Engineer: The target is antibiotic biosynthesis monooxygenase from a Chloroflexia bacterium: MYVRIVRGQPQPEQAEELARRWKEYAAPRLNSAPGFRHGYLSVERTTNRVAGVTVWDNKPGEAVDQTMREFGQQVQDIIAVPPVIEDYEVLAEA

The starting binder is a nanobody: QVQLQESGGGLVQAGGSLRLSCAASGNIEDLDLLGWYRQAPGKEREFVAAIWWNGKTFYADSVKGRFTISRDNAKNTVYLQMNSLKPEDTAVYYCASGFGRYWGQGTQVTVSS

Backbone model:
């Protein structure tokens, strides 16, 4: 089981619009991807930094990476710092 | 799979300029967004600049107006023109693609006062 963390930063005042676009474009494609369990898009309000956290049965593959590239292009107008992806193998679950 | 090779680092006096290059090869779809990050001793790696295949650019606030990112899509090469360099710009500079999944080995930039 894997957790994918995607860190980035929208332009000022654009975190809610990023979330709206994420729910419209990214979430349906994630929910259709094999092995997807659940995910969240979260913001740290002091810095306006965002983290997308998704949980997967297996390490995300090319179809998920392609979704990320497409979403990145769809939101480039409201991004200040582009996303960075990290994948972690789950060692323990509560 | 992607391979990234930086060049152009060196020692320069404050106020000087350097131009970094990064030659990229491999899966073209992982080269859509190319970027530069840097890491100073004892600090976390930080974002510097990035450029999409379509030419859209992003800059950290600390380098805006001094650094310019560009790319040559025919050569799969990304450049970082660094002007008005400060001692605070001293770091190892890394080329990155695939949203930070692929990294070069880094090139040292040292700015003396």
């Amino acid at each position: 089981m894997y957790v994918r963390i995607v860190r980035g930063q929208p332009q000022p005042e654009q975190a809610e619009e990023l979330a709206r676009r994420w729910k419209e474009y990214a979430a349906p494609r994630l929910n259709s991807a094999p092995g997807f369990r659940h995910g969240y898009l979260s913001v740290e309000r002091t810095t306006n930094r965002v983290a997308g956290v998704t949980v997967w049965d297996n390490k995300p593959g090319e179809a998920v990476d392609q979704t990320m590239r497409e979403f990145g292009q769809q939101v480039q107008d409201i991004i200040a710092v582009p996303p960075v992806i990290e994948d972690y193998e789950v060692l323990a679950e509560a | 799979q992607v391979q990234l090779q930086e060049s152009g680092g060196g020692l320069v006096q404050a106020g000087g300029s350097l131009r970094l290059s990064c030659a990229a090869s491999g899966n073209i779809e992982d080269l859509d967004l190319l970027g530069w990050y840097r890491q100073a001793p004892g600090k976390e790696r930080e974002f510097v600049a990035a450029i999409w295949w379509n030419g859209k650019t992003f800059y950290a606030d600390s380098v805006k107006g001094r650094f310019t990112i560009s790319r040559d899509n025919a050569k799969n090469t990304v450049y970082l023109q660094m002007n008005s360099l400060k001692p605070e710009d001293t770091a190892v500079y890394y080329c990155a693609s695939g949203f930070g999944r692929y990294w070069g080995q880094g090139t040292q930039v040292t700015v003396s006062s």

Where do they meet?

Analyst: The target site runs from a helix, E62 to Q73, through a loop, Q76 to P83, into a strand at V84 and I85. The structures and every effect on binding come from computation, not experiment. Numbering is sequential along each chain, with no antibody scheme.

The binder's CDR1 faces target R69, CDR2 covers the helix end and loop, and CDR3 lies between helix and strand. In its framework, Y37 rests on target V84, and F47 on target V81 and P82. Each mutant is compared with its parent, the best design so far.

Engineer: What do D30Y and F58E do?

Analyst: Predicted affinity is about the same, so the parent stays. In CDR1, Y30 trades a salt bridge with target R69 for hydrogen bonds and packing with target E62 and D65. In CDR2, E58 keeps target P82 but loses I79, while binder K56 gains a hydrogen bond to the target Q76 backbone. Gains and losses may cancel.

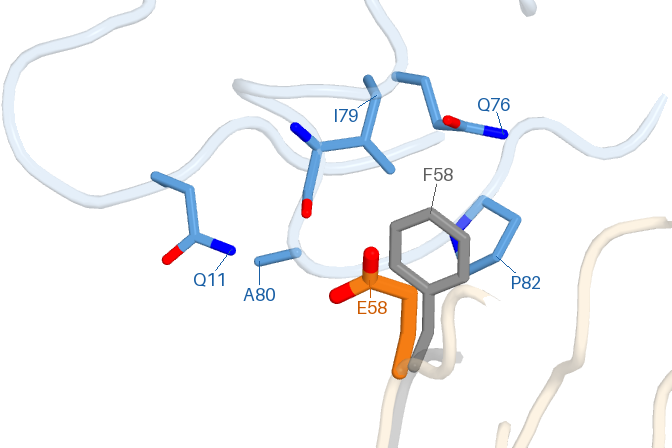
F58E near target Q76, I79, A80 and P82, with the old side chain gray, the new one orange and target residues blue. Each close-up shows one of several predicted models, with close polar atoms joined by dashes; the text goes by what most predictions agree on, which may be fewer bonds.

Engineer: And L33I with F99S?

Analyst: Predicted affinity is far lower. In the parent, L33 in CDR1 touches target P82, while F99 in CDR3 sits against target M68, R69, P83 and I85 and forms a backbone hydrogen bond with I85. The mutant has no reliable placement. Small, polar serine probably cannot fill that largely hydrophobic patch, though L33I may contribute.

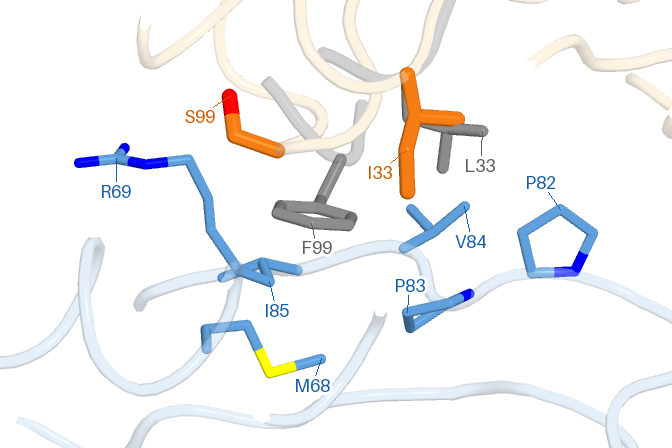
F99S and L33I with target M68, R69 and P82 to I85.

Engineer: What about K56I and G100K?

Analyst: They give much lower predicted affinity. The parent's K56, in CDR2, leans on target Q76, and its G100, in CDR3, grazes target V84 and I85. The mutant's contacts are too uncertain to describe. Glycine may permit a CDR3 shape that other residues disfavor.

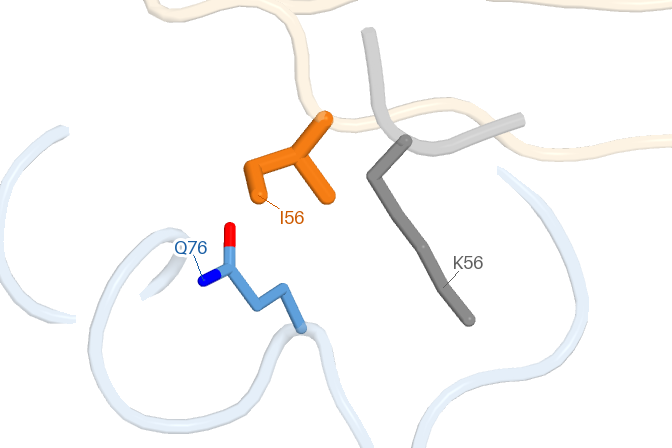
K56I beside target Q76.

Engineer: How does F58Y fare with R101N?

Analyst: Predicted affinity falls a long way. Y58 adds a hydrogen bond to the target Q76 backbone and contact with A80, although binder K56 comes off Q76. In CDR3, R101 forms a salt bridge with target D65 and lies against I85, whereas N101 only brushes I85. That loss is the likelier cause.

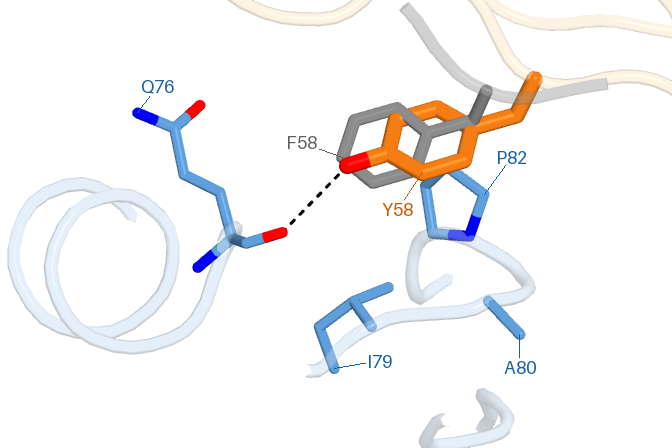
F58Y with target Q76, I79, A80 and P82.

Engineer: Suppose the mutations are D32Y and R101Y.

Analyst: Predicted affinity is far lower. The parent's D32, in CDR1, only skims target R69 and Q73. No dependable complex emerges for the mutant, but tyrosine lacks the charge with which R101 pairs with target D65. Extra bulk at binder position 32 could also matter.

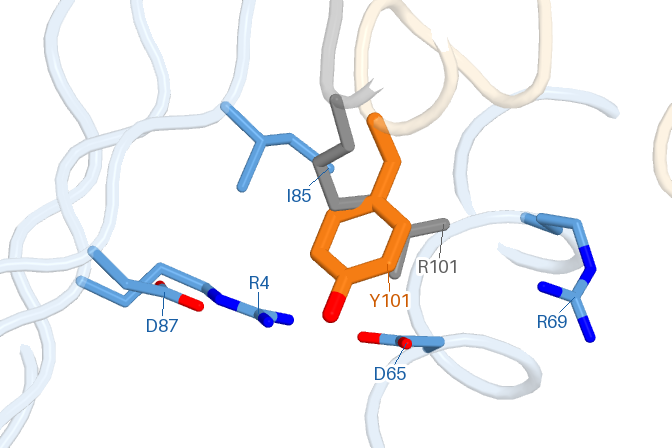
R101Y among target R4, D65, R69, I85 and D87.

Engineer: What happens with L33Y and F99V?

Analyst: This mutant has much lower predicted affinity. Its position on the target is unresolved. Valine is hydrophobic but may be too short to span target M68 to I85 as F99 does, and tyrosine may fit poorly where L33 meets target P82.

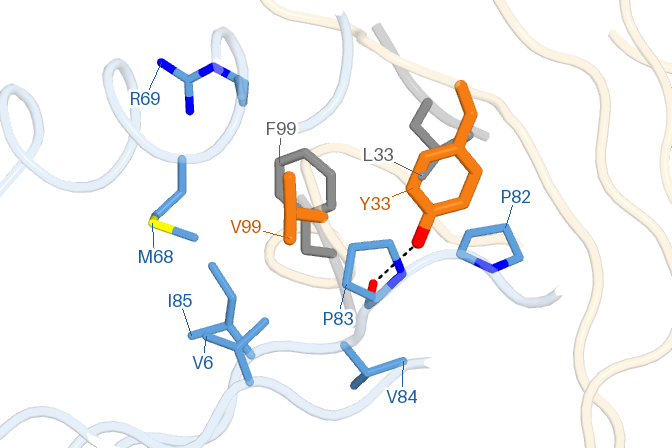
F99V and L33Y with target M68, R69 and P82 to I85.

Engineer: And K56R with R101L?

Analyst: Predicted affinity is lower. R56 stays against target Q76 and adds a hydrogen bond to it. L101 preserves the packing on target I85 and removes a positive charge near target R4 and R69, but gives up the D65 salt bridge. Packing alone seems not to replace arginine.

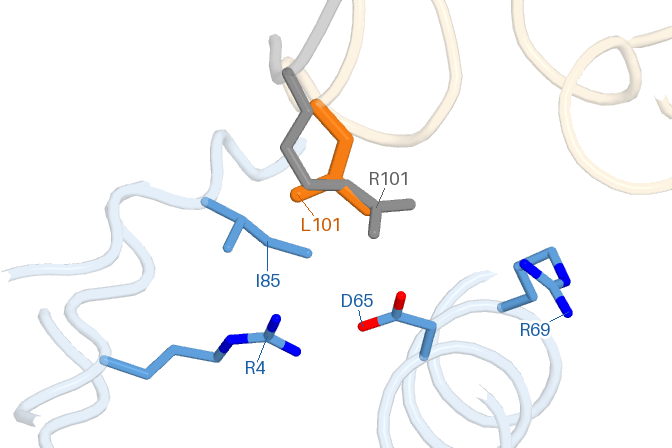
R101L with target R4, D65, R69 and I85.

Engineer: What about F99S together with R101H?

Analyst: The pair lowers predicted affinity sharply. The binder loses both the ring that rests between the target's helix and strand and the arginine that reaches target D65. Histidine is shorter and mostly neutral, so it is probably a poor substitute, though there is no trustworthy structure to inspect.

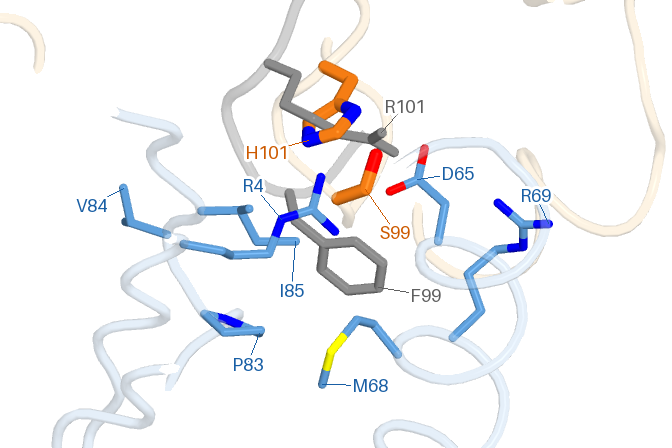
F99S and R101H near target D65, M68, R69, P83 and I85.

Engineer: How do N54G and G100Y come out?

Analyst: Far lower in predicted affinity. In CDR2, G54 loses the hydrogen bond from N54 to target Q76. Y100 now presses on target V84, and binder E29 on target R69. The added packing apparently fails to offset the lost bond, a strained CDR3, or both.

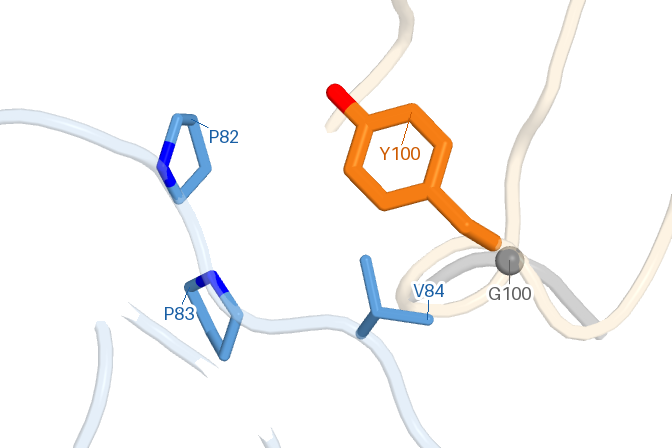
G100Y beside target P82, P83 and V84.

Engineer: And F58I with R101E?

Analyst: Predicted affinity drops. I58 retains target P82 but not I79, and E101 puts a negative charge beside target D65, replacing attraction with likely repulsion. Binder L33 also leaves target P82, and binder W52 leaves target G72 and Q73. The contacts do not explain why this drop is milder than that of the mutant carrying R101N.

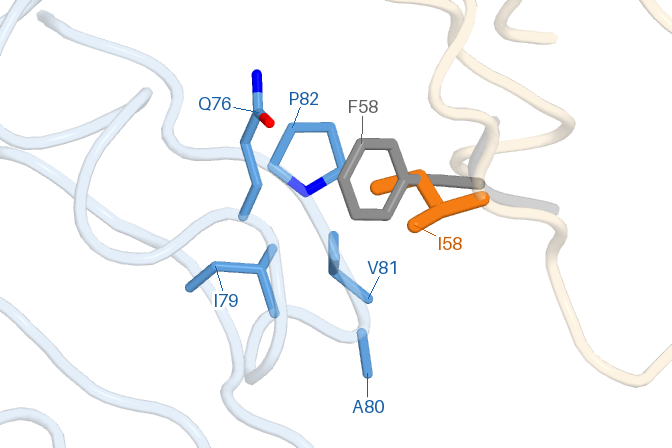
F58I with target Q76 and I79 to P82.

Engineer: What do E29L and F58Y give?

Analyst: Higher predicted affinity, and this mutant becomes the parent. In CDR1, L29 gives up a salt bridge with target R69 but packs against it, keeps the backbone hydrogen bond, and removes a negative charge near target E62. Y58 holds target I79 and P82 while its hydroxyl bonds to the Q76 backbone. Binder K56 loosens from Q76, and binder R101 is no longer close to target R4.

Either mutation could supply the gain. Since F58Y appears here too, R101N looks more responsible for the earlier loss.

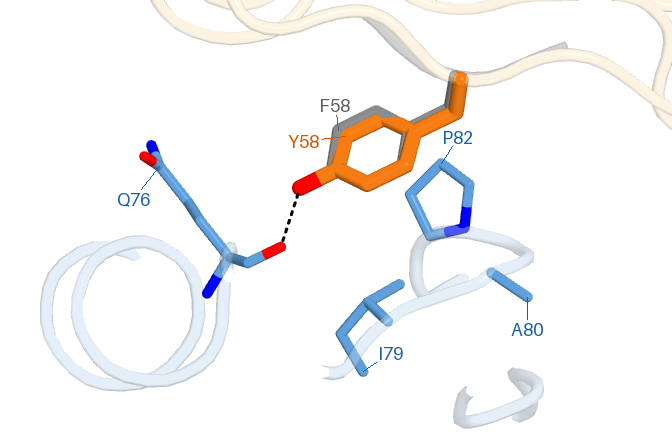
F58Y against target Q76, I79, A80 and P82.

Engineer: From that parent, what about D30G and G100H?

Analyst: Predicted affinity is much lower. Glycine cannot make D30's salt bridge with target R69, and histidine adds bulk where G100 passes target V84 and I85. The mutant cannot be placed reliably. An earlier mutant lost that bridge without a net cost, so suspicion leans toward G100H.

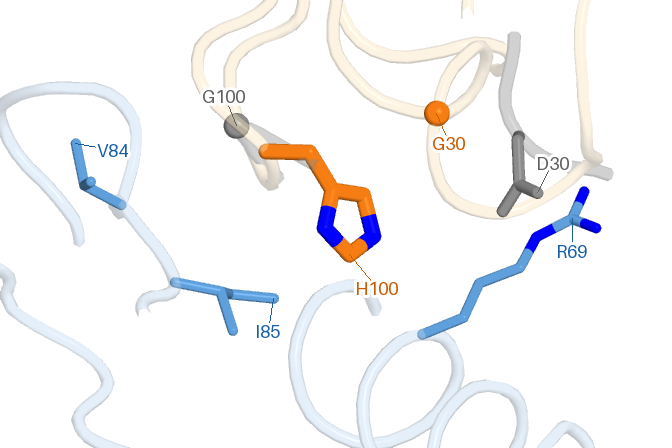
G100H and D30G with target R69, V84 and I85.

Engineer: And Y58F with F99I?

Analyst: Predicted affinity is again far lower. The reversion removes the hydroxyl that bonds to target Q76, and isoleucine replaces the ring lying on target M68, R69, P83 and I85. No clear binding arrangement results. The starting design has one with F58, which points to F99I as the larger problem.

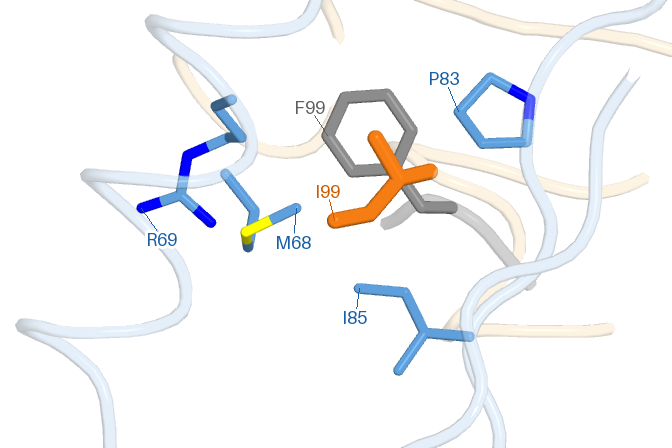
F99I among target M68, R69, P83 and I85.

Engineer: What is the effect of W53S and K56V?

Analyst: Predicted affinity rises, and both CDR2 mutations join the parent. Neither tryptophan nor serine at binder position 53 makes a lasting target contact, and V56, like the lysine before it, only grazes target Q76. The contacts do not explain the gain or show which mutation matters.

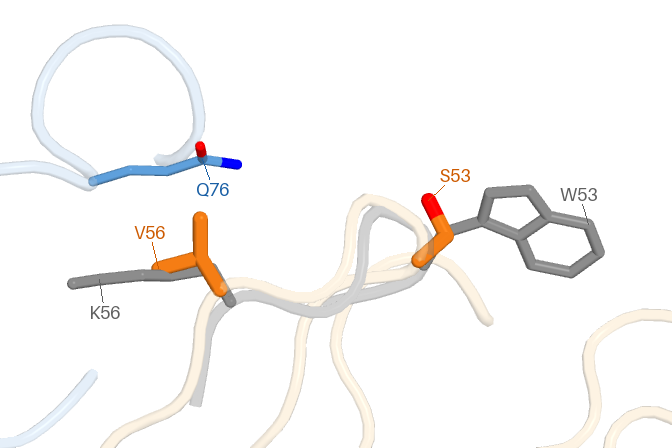
K56V and W53S with target Q76.

Engineer: How does the new parent take D30T and F99I?

Analyst: Its predicted affinity falls steeply. T30 loses the salt bridge and scarcely reaches target R69. I99 keeps target R69, P83 and I85, including the backbone bond, but misses M68, suggesting that the ring's reach matters. Binder L33 also loses target P82. New contacts, V56 on target Q76 and an R101 salt bridge with target D87, do not compensate.

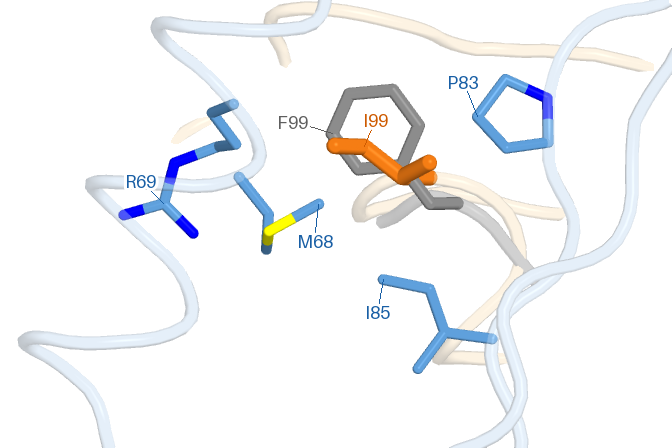
F99I with target M68, R69, P83 and I85.

Engineer: What about L33I and R101G?

Analyst: Predicted affinity is far lower. Glycine has no side chain to replace R101 against target D65 and I85, and isoleucine branches differently from the leucine on target P82. With the mutant's placement uncertain, their shares of the loss are unknown.

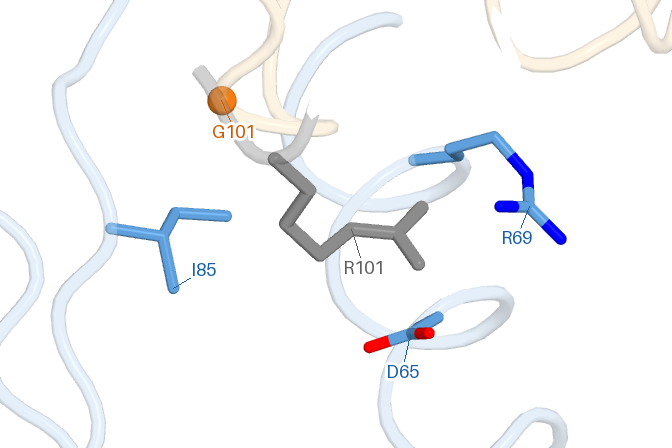
R101G near target D65, R69 and I85.

Engineer: And G100D with R101Q?

Analyst: Much lower predicted affinity results. There is no settled complex to read contacts from. Neutral glutamine cannot form the salt bridge with target D65, and aspartate brings a charge to where glycine skirts hydrophobic target V84 and I85. Both plausibly hurt.

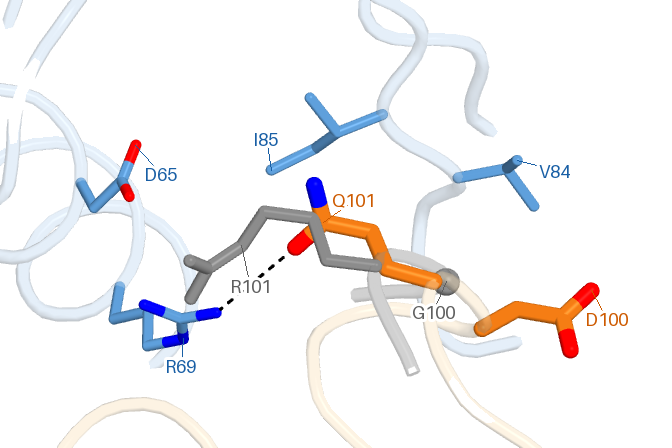
R101Q and G100D with target D65, R69, V84 and I85.

Engineer: What do D30N and W52D do?

Analyst: They leave predicted affinity far lower. In the parent, W52 in CDR2 covers target G72, Q73 and Q76, and D30 pairs with target R69. Neither replacement holds a contact. Hydrogen bonds from binder D32 to target Q73 and binder N54 to target Q76 also vanish, as does L29's packing on target R69. The broad tryptophan ring may help seat its neighbors.

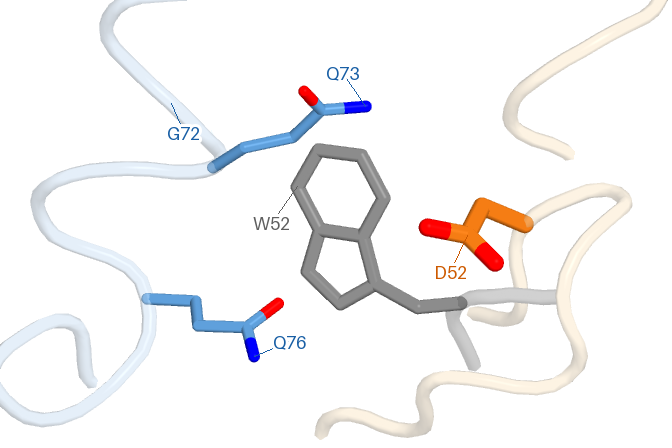
W52D beside target G72, Q73 and Q76.

Engineer: And L29Q with N54F?

Analyst: Predicted affinity is much lower. Q29 still packs and hydrogen bonds with target R69, but F54 exchanges the hydrogen bond to target Q76 for contact with Q73. Binder A50 gains target P82, while binder W52 loses target Q76 and binder Y37 loses target V84. The bulkier residue at 54 may shift how the binder sits.

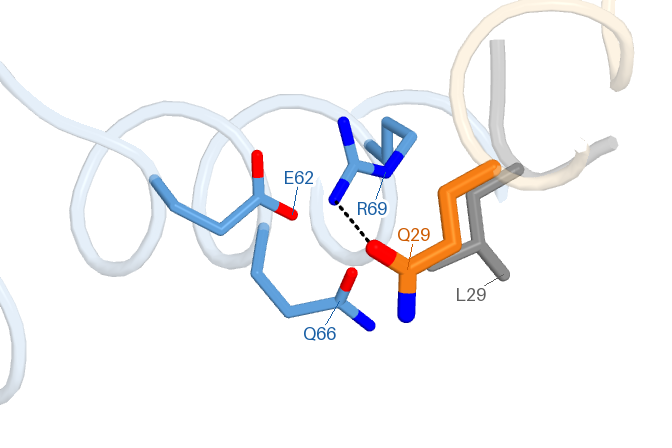
L29Q with target E62, Q66 and R69.

Engineer: Which design is best overall?

Analyst: The one carrying E29L, W53S, K56V and F58Y, with a confidently modelled interface and far higher predicted affinity than the start: QVQLQESGGGLVQAGGSLRLSCAASGNILDLDLLGWYRQAPGKEREFVAAIWSNGVTYYADSVKGRFTISRDNAKNTVYLQMNSLKPEDTAVYYCASGFGRYWGQGTQVTVSS

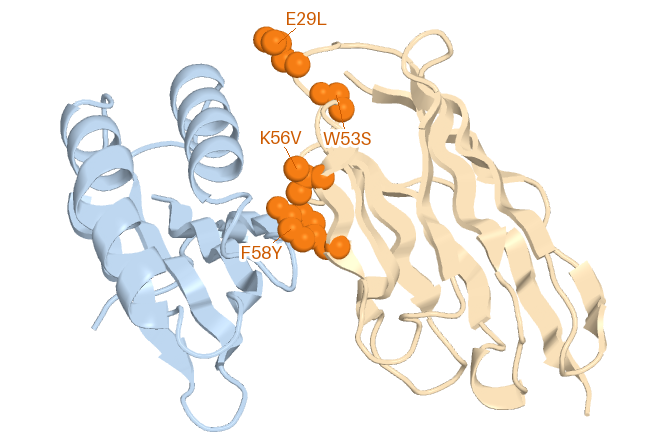
The whole final complex, with the target pale blue, the binder pale orange and the side chains that differ from the start as orange spheres.

Engineer: So what does this target want from a binder?

Analyst: The mutations come in pairs, so single-position preferences are inferences. In CDR3, the predictions favor phenylalanine at 99 to span target M68, R69, P83 and I85, glycine at 100 beside the strand, and arginine at 101 to pair with target D65 while lying on I85.

In CDR2, they favor a broad tryptophan at 52 over the helix end, asparagine at 54 bonding to target Q76, and tyrosine at 58, which both covers target I79 and P82 and reaches the Q76 backbone. Smaller serine and valine suit the peripheral positions 53 and 56. In CDR1, they favor leucine at 29 and aspartate at 30 against target R69, with D32 bonding to target Q73. Binder L33, F47 and Y37 supply hydrophobic cover for target V81, P82 and V84.

The predictions argue against shrinking F99 or W52, adding a side chain at 100, removing the positive charge at 101, or giving up the hydrogen bond at 54. Every mutant with one of those changes has lower predicted affinity, even when it gains contacts elsewhere.